# Side-chain replacements in a minibinder against an HPt domain protein

The target was an HPt domain-containing protein from Eubacteriales, and the sequence used may represent just one domain of it.

Target sequence: MTLQECYVKIGGDYNDILHRFMNENMVRKFVLKFPQDNNMALFEESWTKKNYETAFRAMHTLKGVAINLGFTTLYNASSALTEKLRSQEYDNLDGMIADVKKQYDIVIEAIAALD

Its binding site was mostly helical, with aromatic and aliphatic side chains among polar and largely basic ones. The binder was a 75-residue minibinder that met this site mainly through its third and fourth helices.

Starting binder: DDDETEAELLEPNTPKALKRFKEATEFIDKAHKDGLLSDSEYGWVTDFADEIEANGLTDRSVRKLRNMTYAFIYN

Here is the predicted structure of the unmutated complex.
């Protein structure tokens, strides 16, 4: 699967990110780094333990990585959840958390299929 | 005198780009030391800083580094 096809599956704009990263080799390098990022796992662990400060910081970092790599659908989901956590609104978030996890898993699967 | 064209924004290693890069990396290091960037966030921004330095610093790439850093700190 090409990097452009990968961005289609992720729900991102490949031409925009190519422009921002100056070349495809840089885009590829940082896209391949994403699966090594531990913030989704850290969010899940801290959320389960009700460590809301750590959960917020993990989701905030994941949001920041998503926007900087042009993972637009993951960014939108993680941004919505980040704003709830920033406001210390912890009730009824299961839907938003599931949305983030879904988009995260789509990104991981697409990157795993990257040539 | 301070007017920039698209070509000047893409010219590698201008004095302006080098100065702005130094300012950006100093800010990144201080933000990390002060606890505004986690170790994870610091790793992302410093890896990007290393790559743009290796590829030739442009005004565009230094602005990307700065925007990446601000996204972690303020968003």
């Amino acid at each position: 699967m090409t990097l452009q096809e990968c961005y289609v599956k992720i729900g991102g704009d490949y031409n925009d990110i190519l422009h921002r990263f100056m070349n495809e080799n840089m885009v590829r390098k940082f896209v391949l780094k994403f699966p090594q990022d531990n913030n989704m796992a850290l969010f899940e662990e801290s959320w389960t333990k009700k460590n809301y400060e750590t959960a917020f910081r993990a989701m905030h970092t994941l949001k920041g990585v998503a926007i900087n790599l042009g993972f637009t659908t993951l960014y939108n989901a993680s941004s919505a959840l980040t704003e709830k956590l920033r406001s210390q609104e912890y009730d009824n978030l299961d839907g938003m958390i599931a949305d983030v996890k879904k988009q995260y898993d789509i990104v991981i699967e697409a990157i795993a299929a990257l040539d | 005198d301070d007017d920039e064209t698209e070509a000047e924004l893409l010219e590698p290693n201008t004095p302006k780009a080098l100065k702005r890069f130094k300012e950006a990396t100093e800010f990144i290091d201080k933000a990390h030391k002060d606890g505004l960037l986690s170790d994870s966030e610091y790793g992302w921004v410093t890896d990007f800083a290393d790559e743009i330095e290796a590829n030739g610093l442009t005004d565009r790439s230094v602005r990307k580094l700065r925007n990446m850093t601000y996204a972690f700190i303020y968003n």

All structures and outcomes here were computed, so each verdict reflects a predicted interface and not a measured affinity. Each mutant was made from the best binder so far, the incumbent, and compared with it. Residues belong to the binder unless marked as the target's.

## 1. W44V and N75S

W44, in helix 3, lay against target F30, K33, F34, V65 and L69 and hydrogen-bonded to target D37. The terminal N75 touched target K63 and made backbone hydrogen bonds to target H60 and R86. Computed binding went down sharply, and the mutant could not be placed reliably on the target. Loss of the broad indole ring was the likely cause, although the two replacements were not separated.

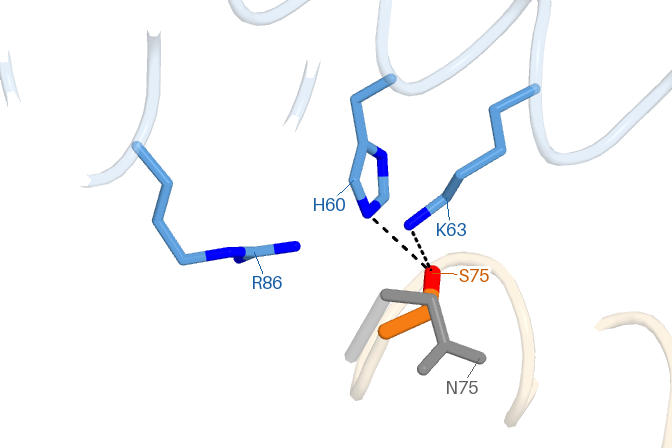
N75S near target H60, K63 and R86, with the old side chain gray, the new one orange and target residues blue. The close-ups each come from a single predicted structure, whose polar contacts are dashed; the text follows the consensus of the predictions, so the two can differ.

## 2. F48V

F48, one turn along from W44, rested on target F21, M26 and F30. Predicted affinity was essentially unchanged, and the incumbent stayed. Valine reached only target F30, but M68 gained contacts with target F21 and N68, and E41 a hydrogen bond to target H60. These may have offset the missing ring.

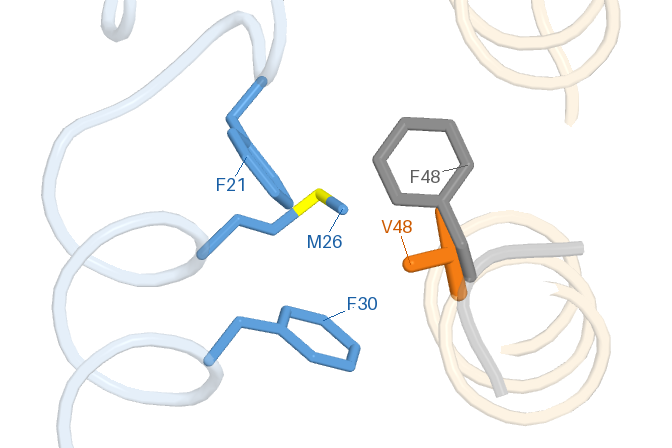
F48V beside target F21, M26 and F30.

## 3. W44Q

Glutamine replaced the tryptophan that spanned the target's hydrophobic patch of F30, F34, V65 and L69. Predicted affinity decreased greatly, with no dependable model of the complex. This single replacement tied the loss to position 44. Glutamine can donate a hydrogen bond as tryptophan does, so the large nonpolar surface was probably what it lacked.

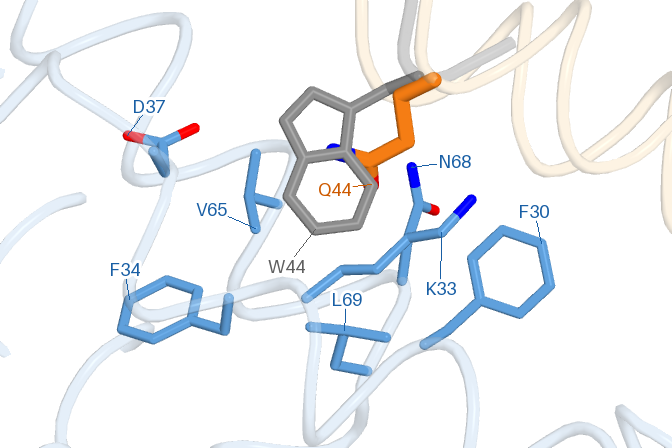
W44Q among target F30, K33, F34, D37, V65, N68 and L69.

## 4. S38T

S38, in the loop before helix 3, only grazed target T61. Computed binding went up, and this mutant became the incumbent. Threonine added a methyl group but touched target T61 just as lightly, so the contacts did not explain the gain.

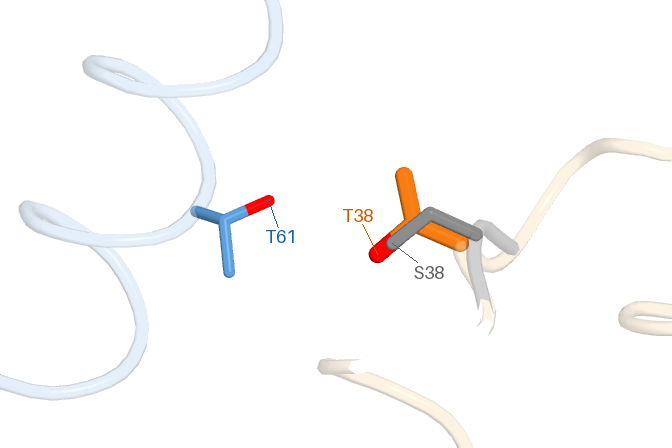
S38T next to target T61.

## 5. W44E and F72S

W44 covered the target's hydrophobic patch, while F72, in helix 4, lay over target G64 and V65. Replacing both brought a large decrease in predicted affinity and left the binding arrangement uncertain. Two aromatic surfaces were gone, and glutamate may also have been repelled by target D37. Their separate shares could not be judged.

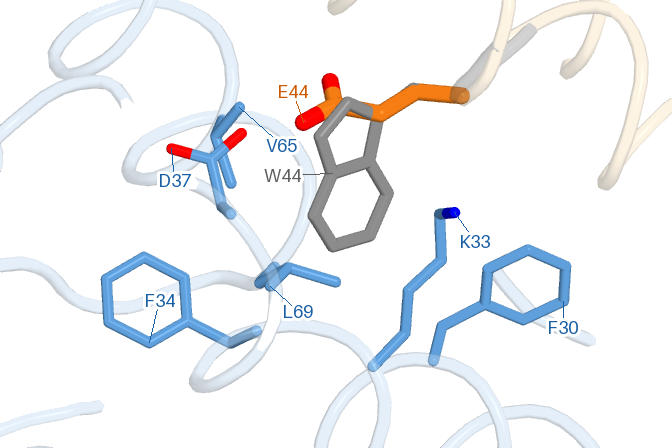
W44E laid onto the incumbent's pose, with target F30, K33, F34, D37, V65 and L69.

## 6. E51S and R66K

E51, in helix 3, formed a salt bridge with target K29 and also touched target M26 and F30. R66, in helix 4, had no lasting target contact. Computed binding held level, and neither replacement was kept. S51 hydrogen-bonded to target K29 and still met target F30, while K66 remained uninvolved. A neutral hydrogen bond apparently sufficed here.

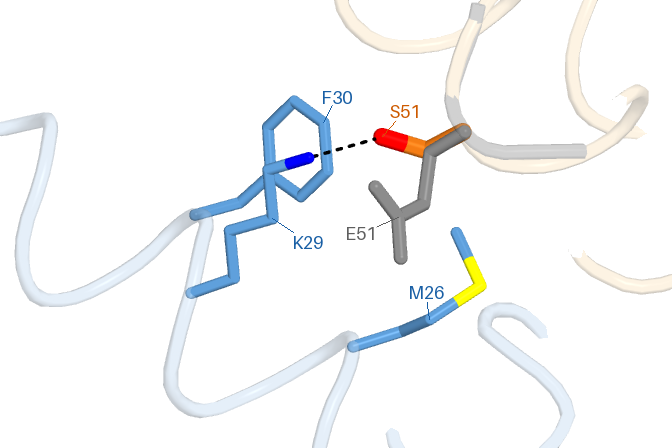
E51S with target M26, K29 and F30.

## 7. D47G and E51Q

D47 and E51, both in helix 3, leaned on target F30 and formed salt bridges with target K33 and K29, respectively. Predicted affinity decreased. Q51 retained the packing and hydrogen-bonded to target K29, but G47 scarcely reached target F30, and S40 lost a hydrogen bond to target D37. Removing both charges opposite the lysines may have been costly, and glycine may also have loosened the helix.

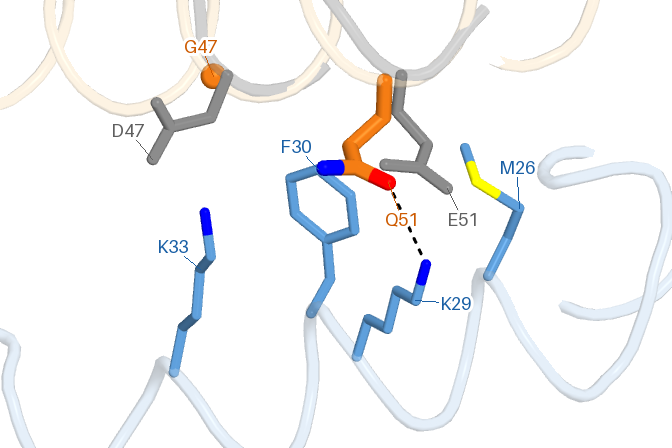
D47G and E51Q facing target M26, K29, F30 and K33.

## 8. F48I and N75S

F48 contacted target F21, M26 and F30, and the backbone of N75 hydrogen-bonded to target H60, K63 and R86. There was little change in computed binding, so the incumbent remained. S75 preserved those bonds, as suits an interaction made through the backbone. I48 touched only target F30, but new contacts elsewhere, including I52 against target M26, may have compensated.

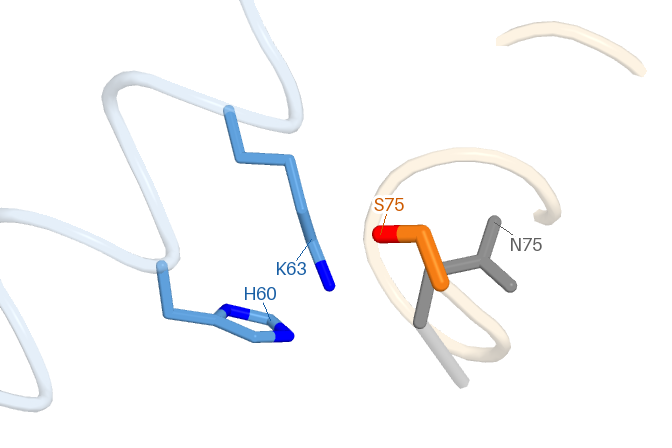
N75S beside target H60 and K63.

## 9. W44V and F48W

W44 and F48 both pressed on target F30, the first extending to target F34, V65 and L69 and the second to target F21 and M26. Computed binding went down steeply, and no trustworthy complex emerged. A tryptophan one turn away apparently could not stand in for W44, though its bulk may have carried a cost of its own.

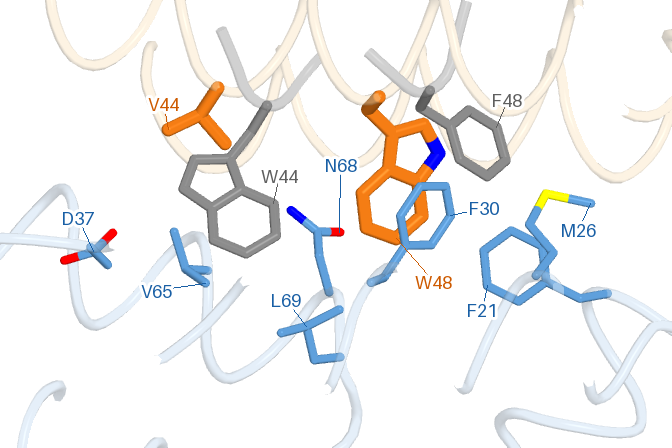
W44V and F48W with target F21, M26, F30, D37, V65, N68 and L69.

## 10. F48L and K64D

F48 sat against target F21, M26 and F30. K64, in helix 4, touched target F21 and the similarly charged target R20. The pair decreased predicted affinity. L48 kept only target F30, D64 kept only target R20, and E51 lost target M26. Although aspartate removed the charge conflict, both positions gave up target F21, and the thinner packing plausibly outweighed any electrostatic benefit.

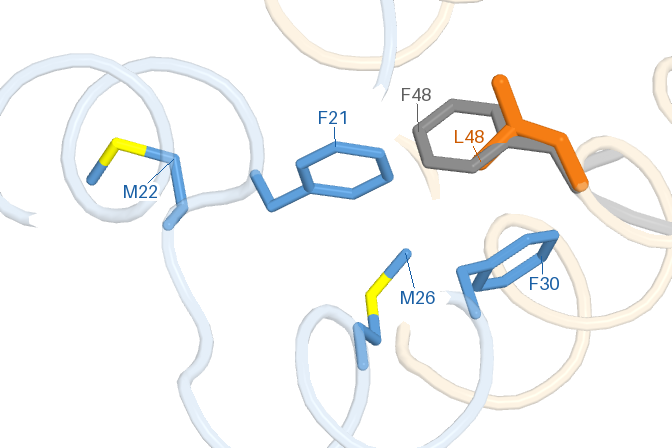
F48L near target F21, M22, M26 and F30.

## 11. E51S

E51, the salt-bridge partner of target K29, was now replaced alone. Predicted affinity stayed about the same, and glutamate was retained. Serine hydrogen-bonded to target K29 and contacted target M26 and F30, supporting the inference that this charge was dispensable while D47 was present.

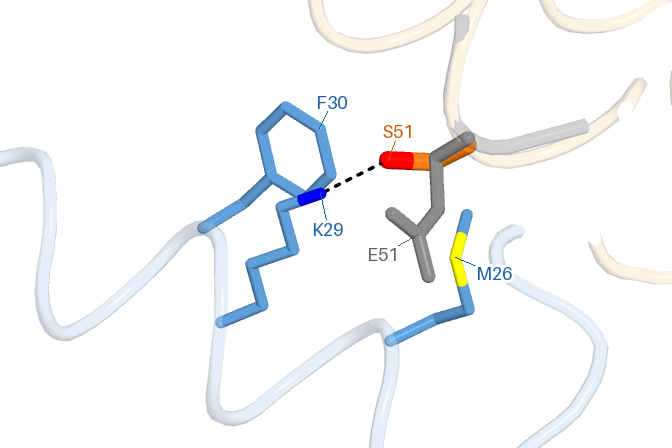
E51S opposite target M26, K29 and F30.

## 12. T38S and N55L

The loop residue T38 brushed target T61, and N55, in helix 3, made only glancing contact with target M26. Predicted affinity increased, and both replacements were carried forward. The restored S38 hydrogen-bonded to target T61, and L55 settled against target M26. M68 also gained target F21, and F72 gained target N68. Leucine suits a methionine neighbor and seemed the likelier contributor, since serine had earlier trailed threonine, but it was not tested alone.

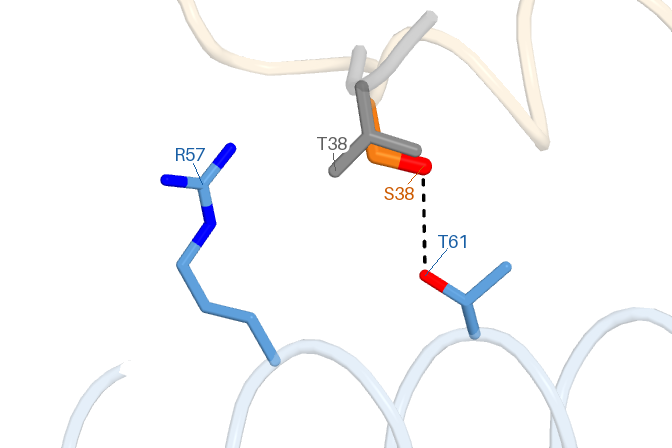
T38S with target R57 and T61.

## 13. F72N

The ring of F72 lay across target G64, V65 and N68. With asparagine there, computed binding went down by a wide margin. N72 hydrogen-bonded to target N68 but lost the ring's packing, and M68 parted from target F21. Glycine leaves a flat spot on a helix that an aromatic ring can cover, and a small polar group was probably a poor substitute.

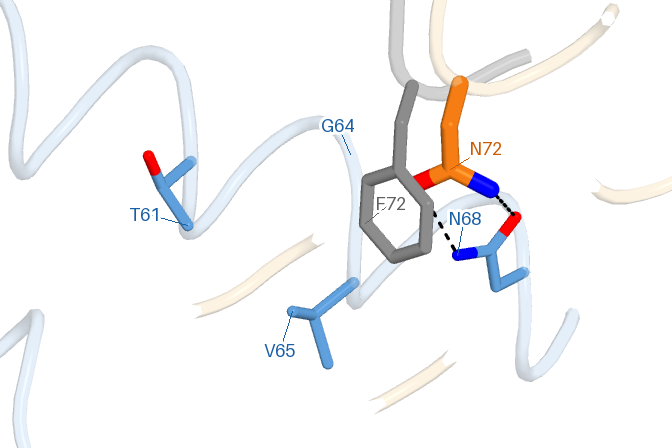
F72N near target T61, G64, V65 and N68.

## 14. E41A and D59L

E41, in helix 3, rested against target T61, whereas D59, in helix 4, made no persistent target contact. Computed binding went up, making this mutant the incumbent. A41 hardly touched target T61, and L59 stayed out of contact. M68 gained a backbone hydrogen bond to target N68, which F72 no longer touched. The contacts offered no clear explanation, though both new residues generally favor helices.

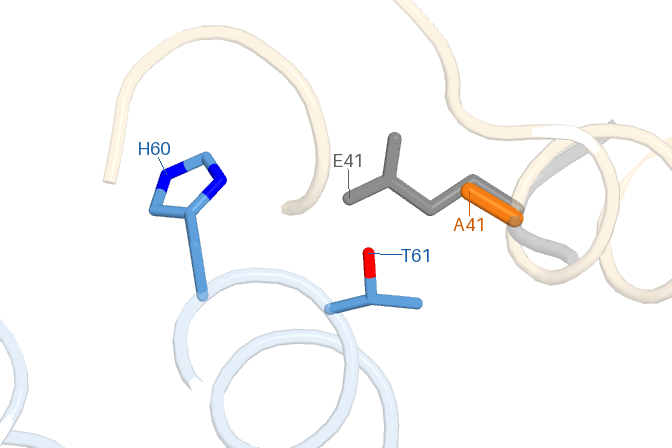
E41A beside target H60 and T61.

## 15. W44E and S61I

W44 still covered the hydrophobic patch and bonded to target D37, while S61, in helix 4, touched target M22. Predicted affinity decreased severely, and the binder had no well-defined placement. The effect of isoleucine could not be separated, but the result matched every other mutant lacking W44, pointing again to the indole.

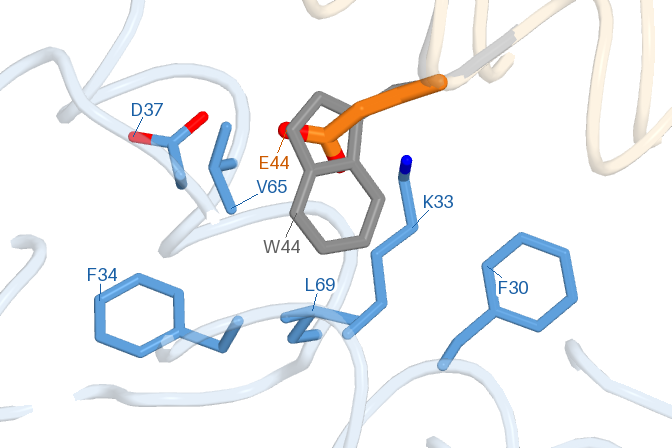
W44E superimposed on the incumbent's pose, with target F30, K33, F34, D37, V65 and L69.

## 16. E26K and M68V

E26, in helix 2, had no regular contact with the target. M68, in helix 4, touched target F21 and N68, bonding to the latter through its backbone. Computed binding was roughly unchanged, and the incumbent stood. K26 remained uninvolved, V68 lost target F21, and L55 gained target M22. Both interactions with target N68 survived, which may explain the tolerance.

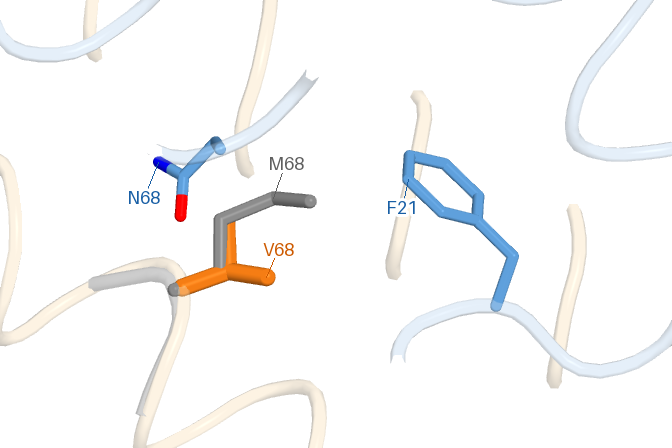
M68V with target F21 and N68.

## 17. S61W and M68Y

In helix 4, S61 met target M22, and M68 met target F21 and N68. Predicted affinity remained comparable, so neither replacement was adopted. W61 spread over target F21, M22 and M26, while Y68 kept only the interactions with target N68, and E51 lost target M26. The larger rings seemed to redistribute packing without a net benefit.

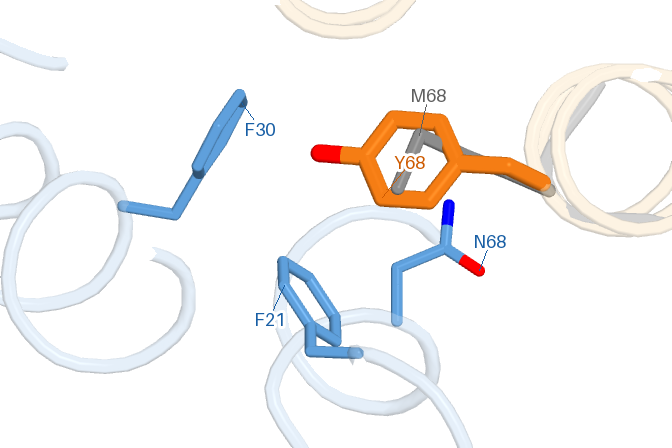
M68Y near target F21, F30 and N68.

## The final design and what the predictions favored

Mutant 14 was the best overall, with predicted affinity far above that of the start. It carried E41A, N55L and D59L, position 38 having returned to serine.

Final binder: DDDETEAELLEPNTPKALKRFKEATEFIDKAHKDGLLSDSAYGWVTDFADEIEALGLTLRSVRKLRNMTYAFIYN

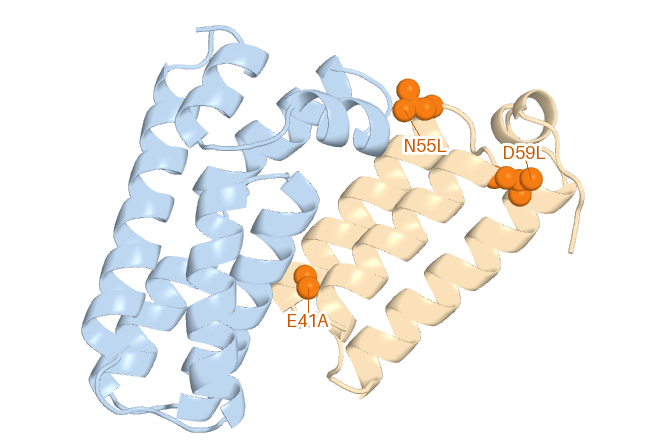
The final complex, with the target pale blue, the binder pale orange and side chains that differ from the start as orange spheres.

The predictions favored two aromatic anchors: W44 on the target's F30, F34, V65 and L69 patch, with a hydrogen bond to target D37, and F72 over target G64 and V65. Around them, the best design placed D47 opposite target K33 and a hydrophobic L55 against target M26. The support for D47, L55, A41 and L59 came only from paired replacements.

Other positions were more forgiving. Position 48 accepted the smaller hydrophobic valine or isoleucine, and position 51 accepted a serine that still bonded to target K29. Positions 68 and 75 tolerated replacements that preserved their backbone hydrogen bonds.

The predictions argued against smaller or polar residues at either anchor, against combining glycine at 47 with a neutral 51, and against withdrawing both positions 48 and 64 from target F21.